# An antibody Fv against a Natronolimnobius DUF7344 protein

The starting design is an antibody Fv that sits across helix, strand and loop residues of a DUF7344 domain-containing protein from Natronolimnobius. All structures and effects on binding are computed, not measured.

Target: MTTHACHLDGEAEIDRLLDVMSNRLRRAVIYYFEEQTERTVESLSSLAAYLSAVIPSLATNAAKIKLIHKHLPQLETTGWLEFDGRTETVVYHGNDYAATLLADLRMTFTDEHDD

Starting design: VH: DVQLQESGPGLVKPSQSLSLTCSVTGYSISSGRRWSWIRQFPGNKLEWMGYISSSGKTKFNPSLKSRFSITRDTSKNQFFLKLNSVTTEDTATYYCTRSSFSYHVIAFWGQGTSVTVSS VL: DIQLTQTTSSLSASLGDRVTISCRASQDILNVLNWYQQKPDGTVKLLIYYASRLYSGVPSRFTASGSGRDYSLAISNLEQEDIATYFCQQGYIKSPTFGGGTKLEIK

Computed backbone of the complex, before any changes:
């Protein structure tokens, strides 16, 4: 694996990572699987309920719609999870960079604002 | 090609600590994946003990968490097992492994090292 | 934790036979079940992941199926190299567990 070839692939992966991380709902999904559940698999309904609980302005039905039509497809392109529409099941594969980046972002903004 | 090799003492006395090393070649332990210890008791029962991730985050089998730790030395590309207060029930073959995030699949296994806890 | 039961601890078969090894989970694990082969020398290899997906390099005579709590591994056209112990493993939760194993012998 060469640095130049990985750099070209690495730049595309960086763009993809930043695009995924640019949205609060997608970050909450990643955080849920990385930090809040012992499961590697979750129903769409349970995931939507979690999002509604942590995002006060978001009703559960609205969360389901946003997940189905926008956010799960986007997360699938990264390979970090897979959505089975027939069973309405989200299978989380994970990504070490996602967990690390989320932790760093929370520390950075917390330290700069409140501690 | 990714290879994992366990090393450490084959005999440990009860109440002492067991320390094992996993040496990894062909993949950096800080570049990805989960790095795990699995043991196999006499009678073939397999038990997942815990992992350390590429970022250094750990997760342990709840049955072991007070006695068990995993650490690493990324400069040597090694990760370590420490199991305190061992008893004869800790006699097992210990494997170090690499698993993917996906489905908790464990595709790479070391050769295993036999550890006997005996006075 | 999630228990996996392989009720058959050993079985014998002839070369060319087809055998089926069962694994039952203590709860629904939504197909997050993997199968491993452990050779007599202790070498462990992944065969099947996510209930039915064949791992790269594994012969197609290995197949698997199941859902919910009940899963099985099938081996067709048994060969001498298939002498091994077969384990199921759940990855449904972050603390995986294994079945007790099924030892296959060739008559």
């Amino acid at each position: 694996m060469t640095t130049h070839a990985c750099h070209l692939d690495g730049e595309a992966e960086i763009d993809r990572l930043l695009d995924v991380m640019s949205n609060r709902l997608r970050r909450a999904v990643i955080y849920y699987f990385e930090e809040q559940t012992e499961r590697t698999v979750e129903s769409l309904s349970s995931l939507a309920a979690y999002l509604s609980a942590v995002i006060p302005s978001l009703a559960t039905n609205a969360a389901k719609i946003k997940l189905i039509h926008k956010h799960l497809p986007q997360l699938e392109t990264t390979g970090w999870l897979e959505f089975d529409g027939r069973t309405e099941t989200v299978v989380y594969h994970g990504n070490d960079y996602a967990a690390t980046l989320l932790a760093d972002l929370r520390m950075t903004f917390t330290d700069e604002h409140d501690d | 090609d990714v290879q994992l090799q366990e090393s450490g003492p084959g005999l440990v006395k009860p109440s002492q600590s067991l320390s094992l090393t996993c040496s990894v070649t062909g993949y950096s332990i800080s570049s990805g994946r989960r790095w795990s210890w699995i043991r196999q008791f006499p009678g073939n029962k397999l038990e997942w003990m815990g992992y350390i991730s590429s970022s250094g985050k750990t997760k342990f089998n709840p049955s072991l968490k007070s006695r068990f730790s995993i650490t690493r030395d990324t400069s040597k590309n090694q990760f370590f097992l420490k199991l305190n207060s061992v008893t004869t029930e800790d006699t097992a073959t210990y494997y170090c492994t690499r698993s993917s995030f996906s489905y908790h699949v464990i595709a790479f296994w070391g050769q295993g090292t036999s550890v006997t806890v005996s006075s | 934790d999630i228990q996996l039961t392989q009720t058959t601890s050993s079985l014998s078969a002839s070369l060319g036979d087809r055998v089926t090894i069962s694994c039952r989970a203590s709860q629904d694990i939504l197909n997050v079940l993997n199968w491993y082969q452990q050779k007599p020398d202790g070498t462990v290899k992944l065969l099947i992941y996510y209930a039915s997906r064949l791992y790269s390099g594994v012969p197609s005579r290995f197949t698997a199926s199941g859902s919910g709590r009940d899963y099985s591994l099938a081996i067709s056209n048994l060969e001498q190299e298939d002498i091994a112990t077969y384990f199921c493993q759940q990855g449904y939760i972050k603390s995986p567990t294994f079945g007790g194993g099924t030892k296959l012998e060739i008559k």

Numbering is sequential along each chain. Binder residues carry the prefix VH or VL, and all others belong to the target.

CDR-L3 runs along E38 to V41, making backbone hydrogen bonds, while CDR-L1 rests on V41. CDR-L2 meets E82 and V91, and CDR-H3 covers the area around H93. CDR-H2 hydrogen-bonds to D96 and forms salt bridges from VH K57 to E35 and VH K59 to E38. Each variant is made from, and compared with, the best design so far, called the parent.

## The light-chain loops and the target's strands

VL Y50N replaces a CDR-L2 tyrosine that lies against V91. Against the parent, it is predicted to lose heavily on binding. The variant cannot be placed reliably on the target, so its contacts are unknown. Asparagine may be too small and polar to cover the valine.

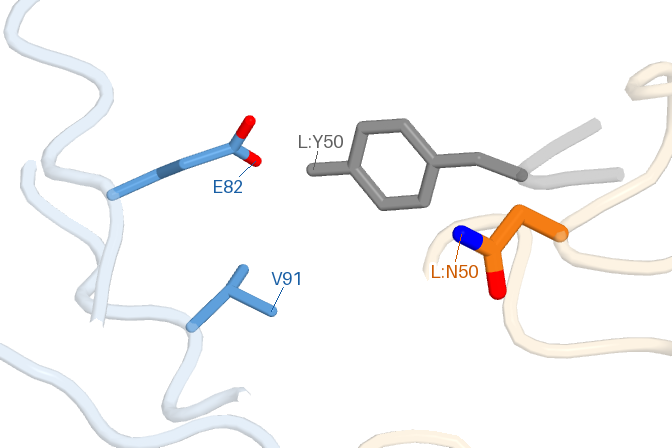
VL Y50N is shown near E82 and V91, with the old side chain gray, the new one orange and target residues blue. Only one of the repeated predictions is pictured each time, with dashes for its possible hydrogen bonds; the description keeps to bonds found in a majority of the models.

VH R33S + VL I93T changes a CDR-H1 arginine that grazes D96 and a CDR-L3 isoleucine that rests on E38 and R39. The pair shifts predicted binding favorably and becomes the parent. VH S33 has no persistent contact, and VL T93 only brushes E38, R39 and T40. Smaller polar residues may suit this charged surface, but the contacts do not explain the gain or assign it to either substitution.

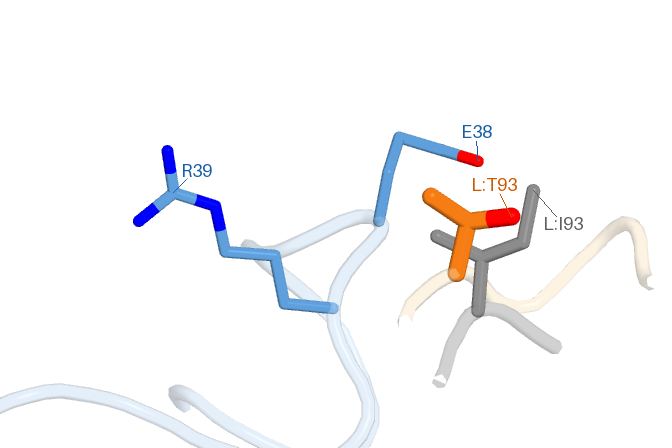
VL I93T is shown beside E38 and R39.

VH Y103T + VL K94G alters both CDR3 loops. VH Y103 hydrogen-bonds to E82 and lies against V91 and H93. VL K94 bonds to the backbones of F33 and T37 and lies along E38, pairing with its backbone. The modelled interface is far less stable, and no dependable pose emerges. Glycine removes the lysine's amine and may loosen CDR-L3, although the lost tyrosine could also contribute.

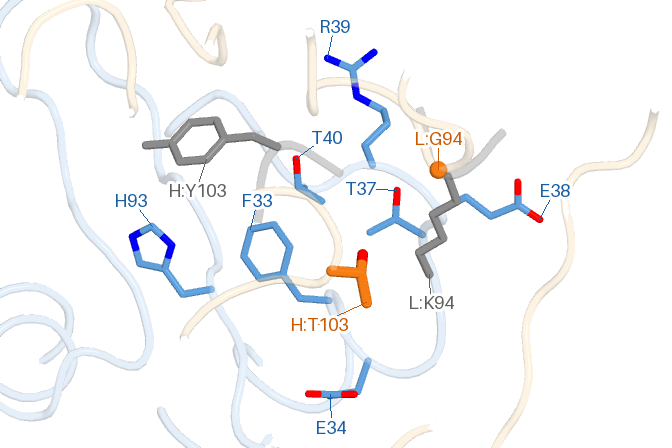
VL K94G + VH Y103T is shown with F33, E34, T37 to T40 and H93.

VL Y92L replaces a CDR-L3 tyrosine that hydrogen-bonds to R39, rests on R39 and V41, and pairs with the T40 backbone. The substitution compromises predicted affinity. Leucine keeps the packing and backbone pairing, but the bond to R39 disappears, as does that from VH Y103 to E82. Nonpolar contact alone appears insufficient here.

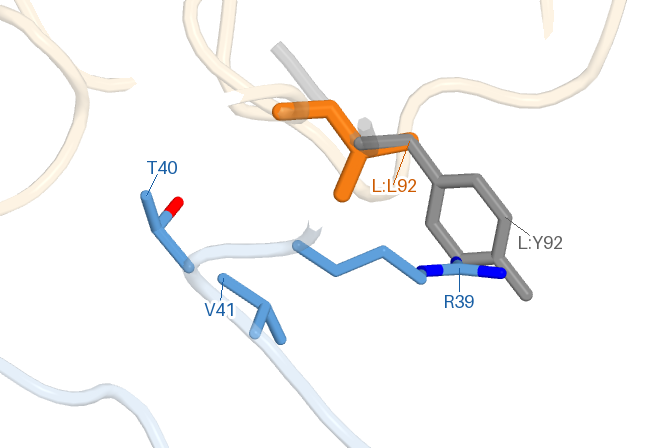
VL Y92L is shown against R39, T40 and V41.

VL V32N + VL Y92F changes the same tyrosine together with a CDR-L1 valine that contacts V41. Predicted affinity is lower than the parent's. VL F92 keeps the packing but cannot bond to R39, and VL N32 only skims the target. The pose shifts: VH Y103 leaves E82 and V91 for E34 and target Y92, and VH S102 loses its bond to H93. Either the missing hydroxyl or poorer cover of V41 could be responsible.

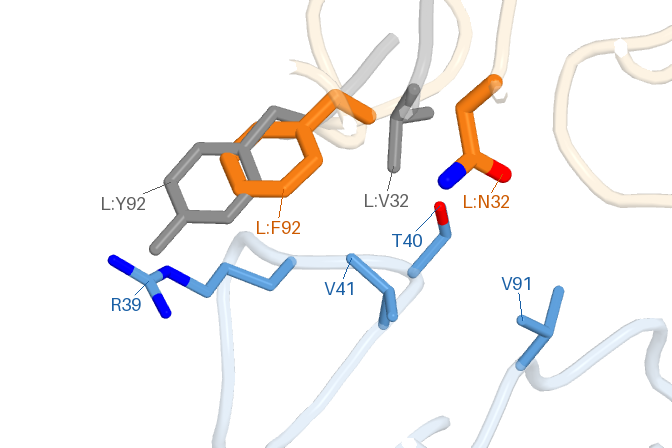
VL Y92F + VL V32N is shown with R39, T40, V41 and V91.

## CDR-H3, CDR-H1 and their light-chain partners

VH H104Y replaces a CDR-H3 histidine that has no lasting target contact. Against the parent, it is predicted to win on binding, and it is carried forward. The tyrosine makes no lasting contact either, so the gain may be indirect, perhaps through the shape of the loop.

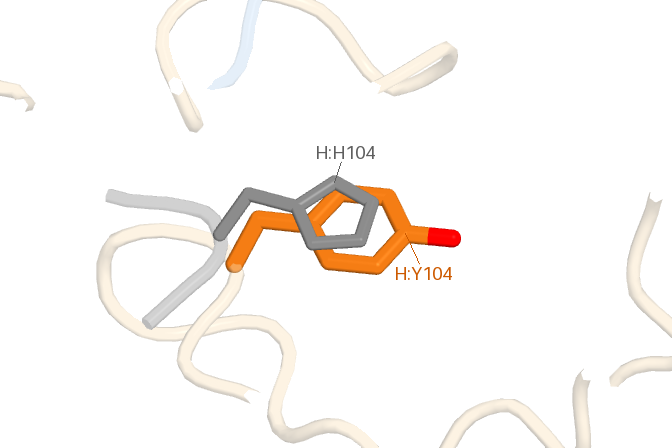
VH H104Y is shown with no target residue close enough to draw.

VH S102Y + VL R53K changes a serine that touches and hydrogen-bonds to H93 and a CDR-L2 arginine that forms a salt bridge with E82. The pair leaves predicted binding about where it was, and the parent stays. VH Y102 rests on H93 without the bond, and VL K53 disengages. Either both polar contacts are dispensable or the larger ring offsets their loss.

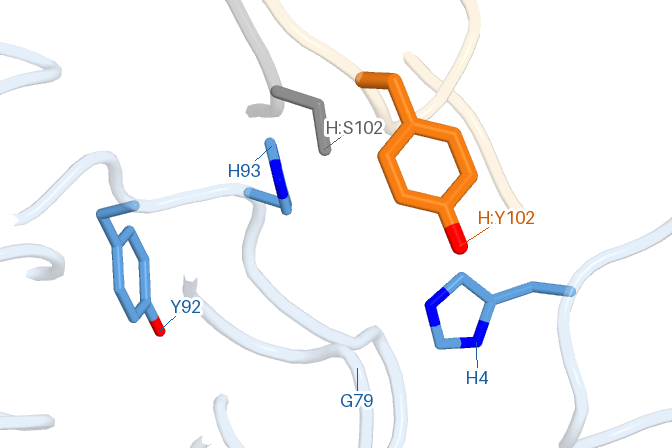
VH S102Y is shown with target H4, G79, Y92 and H93.

VH S30D + VL Y92D replaces a CDR-H1 serine that grazes T100 and the tyrosine lying along R39, T40 and V41. The computed interface is much less stable, with no reliable pose. Loss of the ring is a plausible cause, as is extra negative charge near an acidic site, but the substitutions are not separated here.

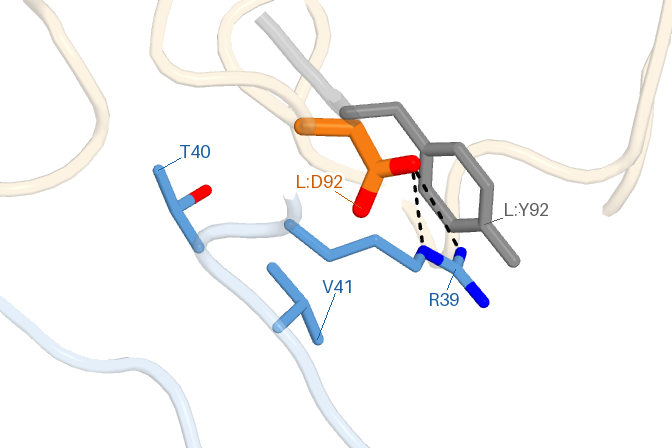
VL Y92D is shown near R39, T40 and V41.

VH S31G removes a CDR-H1 side chain in faint contact with D96 and T100. The substitution spares predicted affinity, and the parent is retained. Glycine makes no persistent contact, suggesting that the serine adds little in this pose.

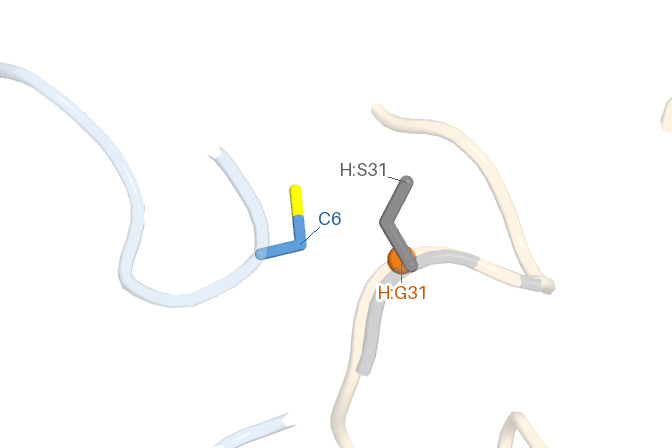
VH S31G is shown near C6, with the old binder laid onto the new pose.

VH S102N + VL G91I changes the serine bonded to H93 and a CDR-L3 glycine whose backbone bonds to T40. Predicted affinity is higher, and this variant becomes the parent. Both new residues keep those contacts, while others rearrange. VH Y103 leaves E82 and V91 to bond with E34, VH R34 gains a salt bridge with E34, and the VH S31 backbone bonds to Y97. This closer engagement of the target's helices may explain the gain, though neither substitution can be credited alone.

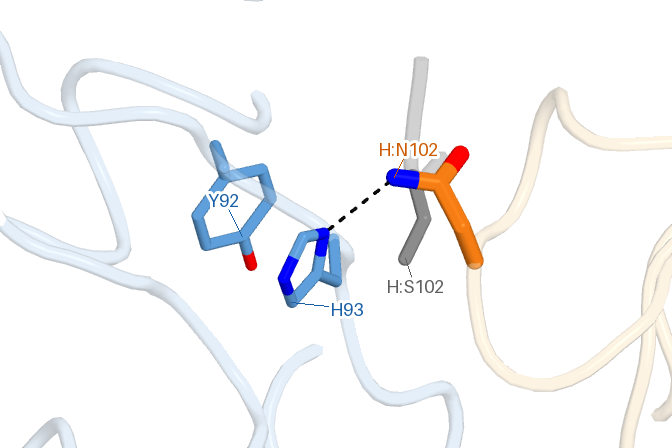
VH S102N is shown beside target Y92 and H93.

VH S31G is next made in this parent, where the serine's backbone bonds to Y97. It is predicted to tie on binding and is not kept. Glycine preserves the bond, presumably because no side chain is needed to make it.

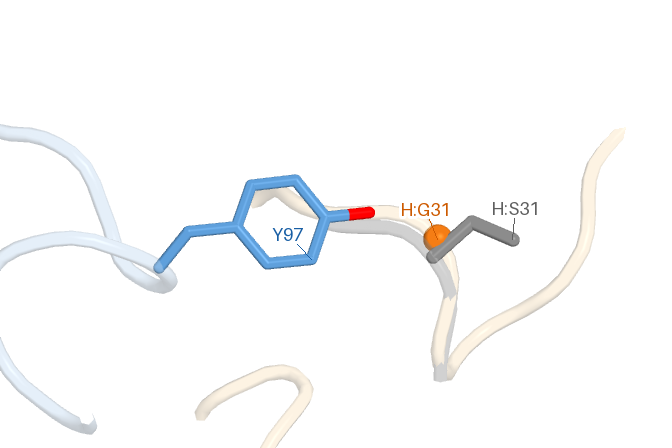
VH S31G is shown beside Y97.

## The surfaces around R39 and H93

VL Y92D, now alone, replaces the tyrosine that bonds to R39, covers R39 and V41, and holds T40 through its backbone. It shifts predicted binding unfavorably. Aspartate keeps the T40 bonds and forms a salt bridge with R39, but loses the packing. The charge pair apparently does not make up for the ring.

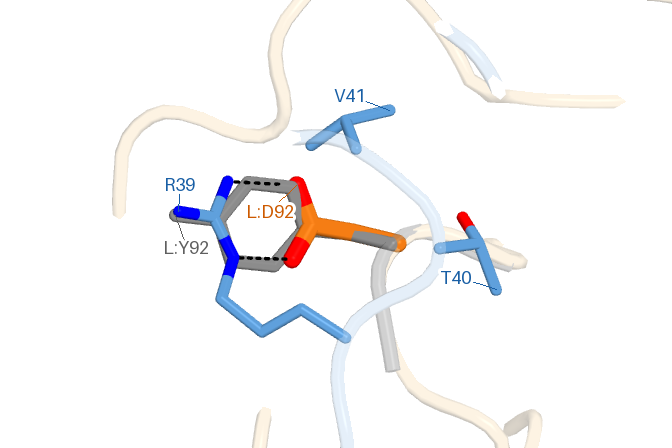
VL Y92D is shown with R39, T40 and V41.

VH S31G + VH Y103N changes the serine at Y97 and a tyrosine that now lies against E34 and target Y92 to N95, bonding to E34, D96 and the backbones of H93 and N95. The modelled interface is about as stable as before, and the parent stays. VH N103 keeps the H93 and D96 bonds and touches G94, while VH G31 only grazes Y97. VL Y50 loses a bond to H93, but VH Y104 settles on target Y92 and H93, possibly standing in for the lost ring.

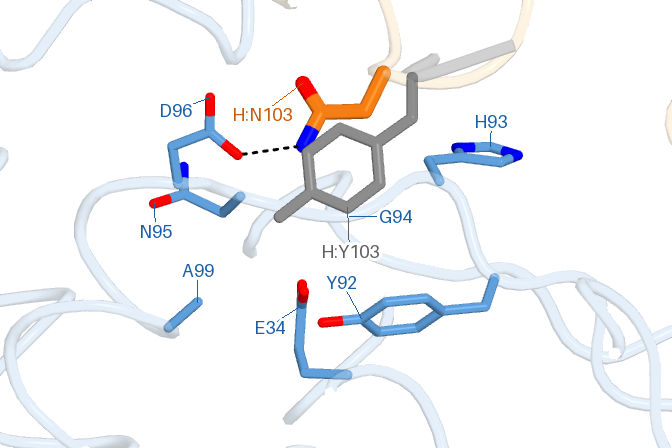
VH Y103N is shown with target E34, Y92 to D96 and A99.

VH S33K + VH F101Y replaces a serine whose backbone bonds to D96 and a CDR-H3 phenylalanine that skims H93 and G94. The pair spares predicted affinity but is not adopted. VH K33 only brushes D96, without a salt bridge, and VH Y101 rests on H93. A small loss and a small gain may cancel.

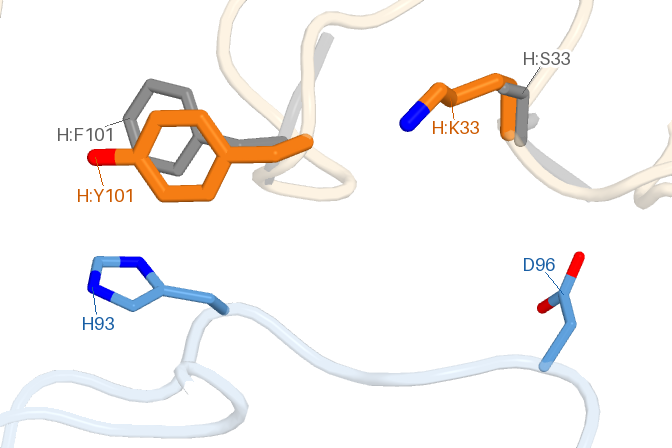
VH F101Y + VH S33K is shown near H93 and D96.

VH K59R + VH Y103N changes the CDR-H2 lysine paired with E38 and the tyrosine spanning E34 and target Y92 to D96. Predicted affinity is similar, so the parent remains. Arginine preserves the salt bridge, and VH N103 bonds to D96 and the H93 backbone. VH N102 and VL Y50 lose their bonds to H93, while VH Y104 again moves against it and may compensate.

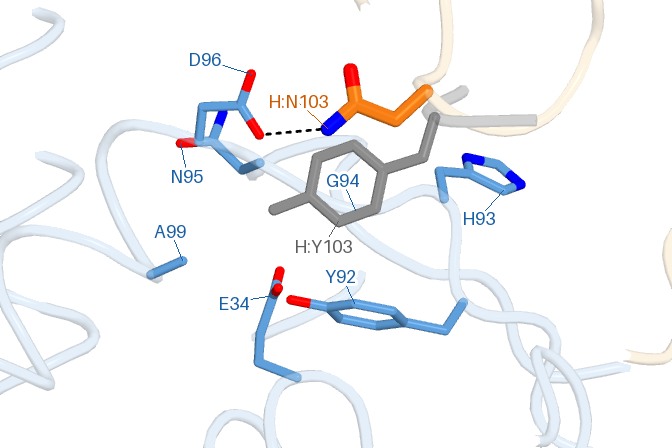
VH Y103N is shown among target E34, Y92 to D96 and A99.

VL Y92R + VL T93D replaces the tyrosine on R39, T40 and V41 and a threonine in light contact with E38 to T40. The pair is predicted to tie with the parent on binding and is not kept. VL R92 retains the T40 bonds and V41 packing despite lying near the like charge of R39, and VL D93 stays peripheral. Arginine's long side chain may mimic the ring's reach, with the aspartate perhaps easing the repulsion.

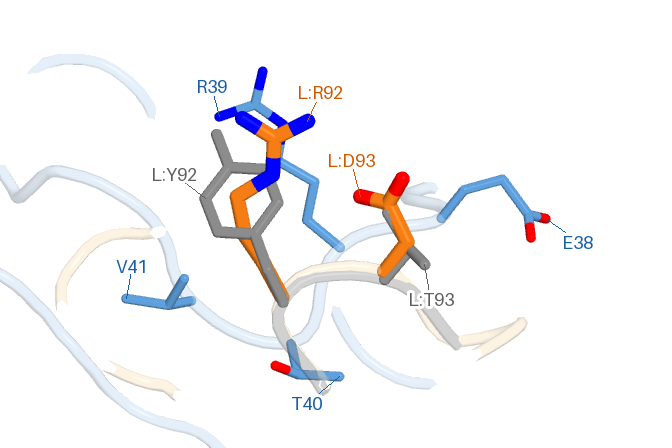
VL Y92R + VL T93D is shown along E38 to V41.

VH N102K + VH Y103F changes the asparagine bonded to H93 and the tyrosine bonded to E34, H93, N95 and D96. The pair leaves predicted binding essentially unchanged, and the parent stands. VH K102 still touches H93, VH F103 keeps the H93 backbone pairing and lies on G94 to D96, and VL V32 gains contact with V91. The lost hydrogen bonds seem to contribute little overall, or to be offset by packing.

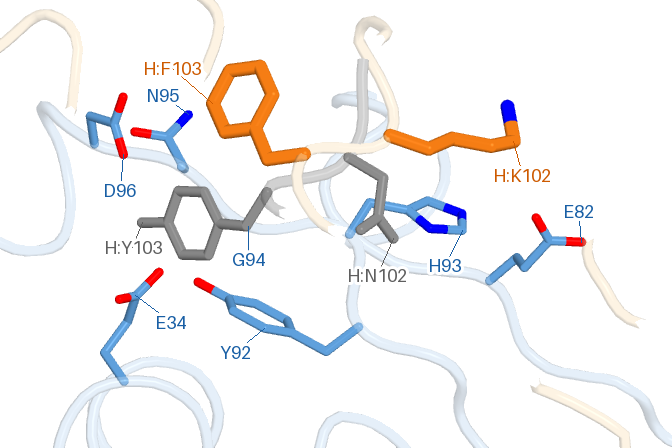
VH Y103F + VH N102K is shown with target E34, E82 and Y92 to D96.

## The interface as a whole

The best design carries VH R33S + VH S102N + VH H104Y + VL G91I + VL I93T. Its predicted binding is far better than the starting design's, and its interface is modelled with confidence.

Final design: VH: DVQLQESGPGLVKPSQSLSLTCSVTGYSISSGSRWSWIRQFPGNKLEWMGYISSSGKTKFNPSLKSRFSITRDTSKNQFFLKLNSVTTEDTATYYCTRSSFNYYVIAFWGQGTSVTVSS VL: DIQLTQTTSSLSASLGDRVTISCRASQDILNVLNWYQQKPDGTVKLLIYYASRLYSGVPSRFTASGSGRDYSLAISNLEQEDIATYFCQQIYTKSPTFGGGTKLEIK

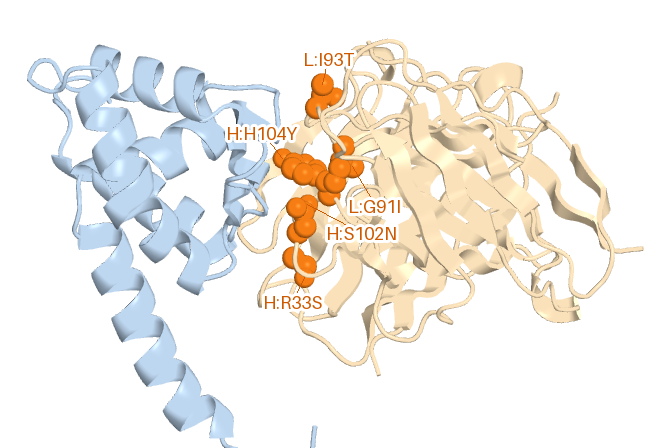
The final complex is shown with the target pale blue, the binder pale orange and side chains that differ from the start as orange spheres.

The predictions favor a binder whose CDR-L3 backbone pairs with E38 and T40. VL position 92 appears to need a long side chain that reaches V41 and ends in a polar group: tyrosine serves, and arginine is tolerated beside VL D93. The predictions also favor keeping VL Y50 over V91. VL K94 and VL V32 are probably worth preserving, although each is changed only as part of a pair.

On the heavy chain, the favored design sets basic residues against acidic ones, with VH R34 at E34 and D96, VH K57 at E35 and VH K59 at E38. Tyrosine is preferred to histidine at VH position 104. In the final pose, VH positions 102 and 103 accept other side chains while contact and backbone pairing with H93 persist. VH S33 with VL T93, and VH N102 with VL I91, are supported only as pairs.

The predictions argue against asparagine at VL position 50 and against leucine or aspartate at VL position 92, even where a salt bridge results. They also disfavor VL V32N + VL Y92F and, more strongly, VH Y103T + VL K94G and VH S30D + VL Y92D.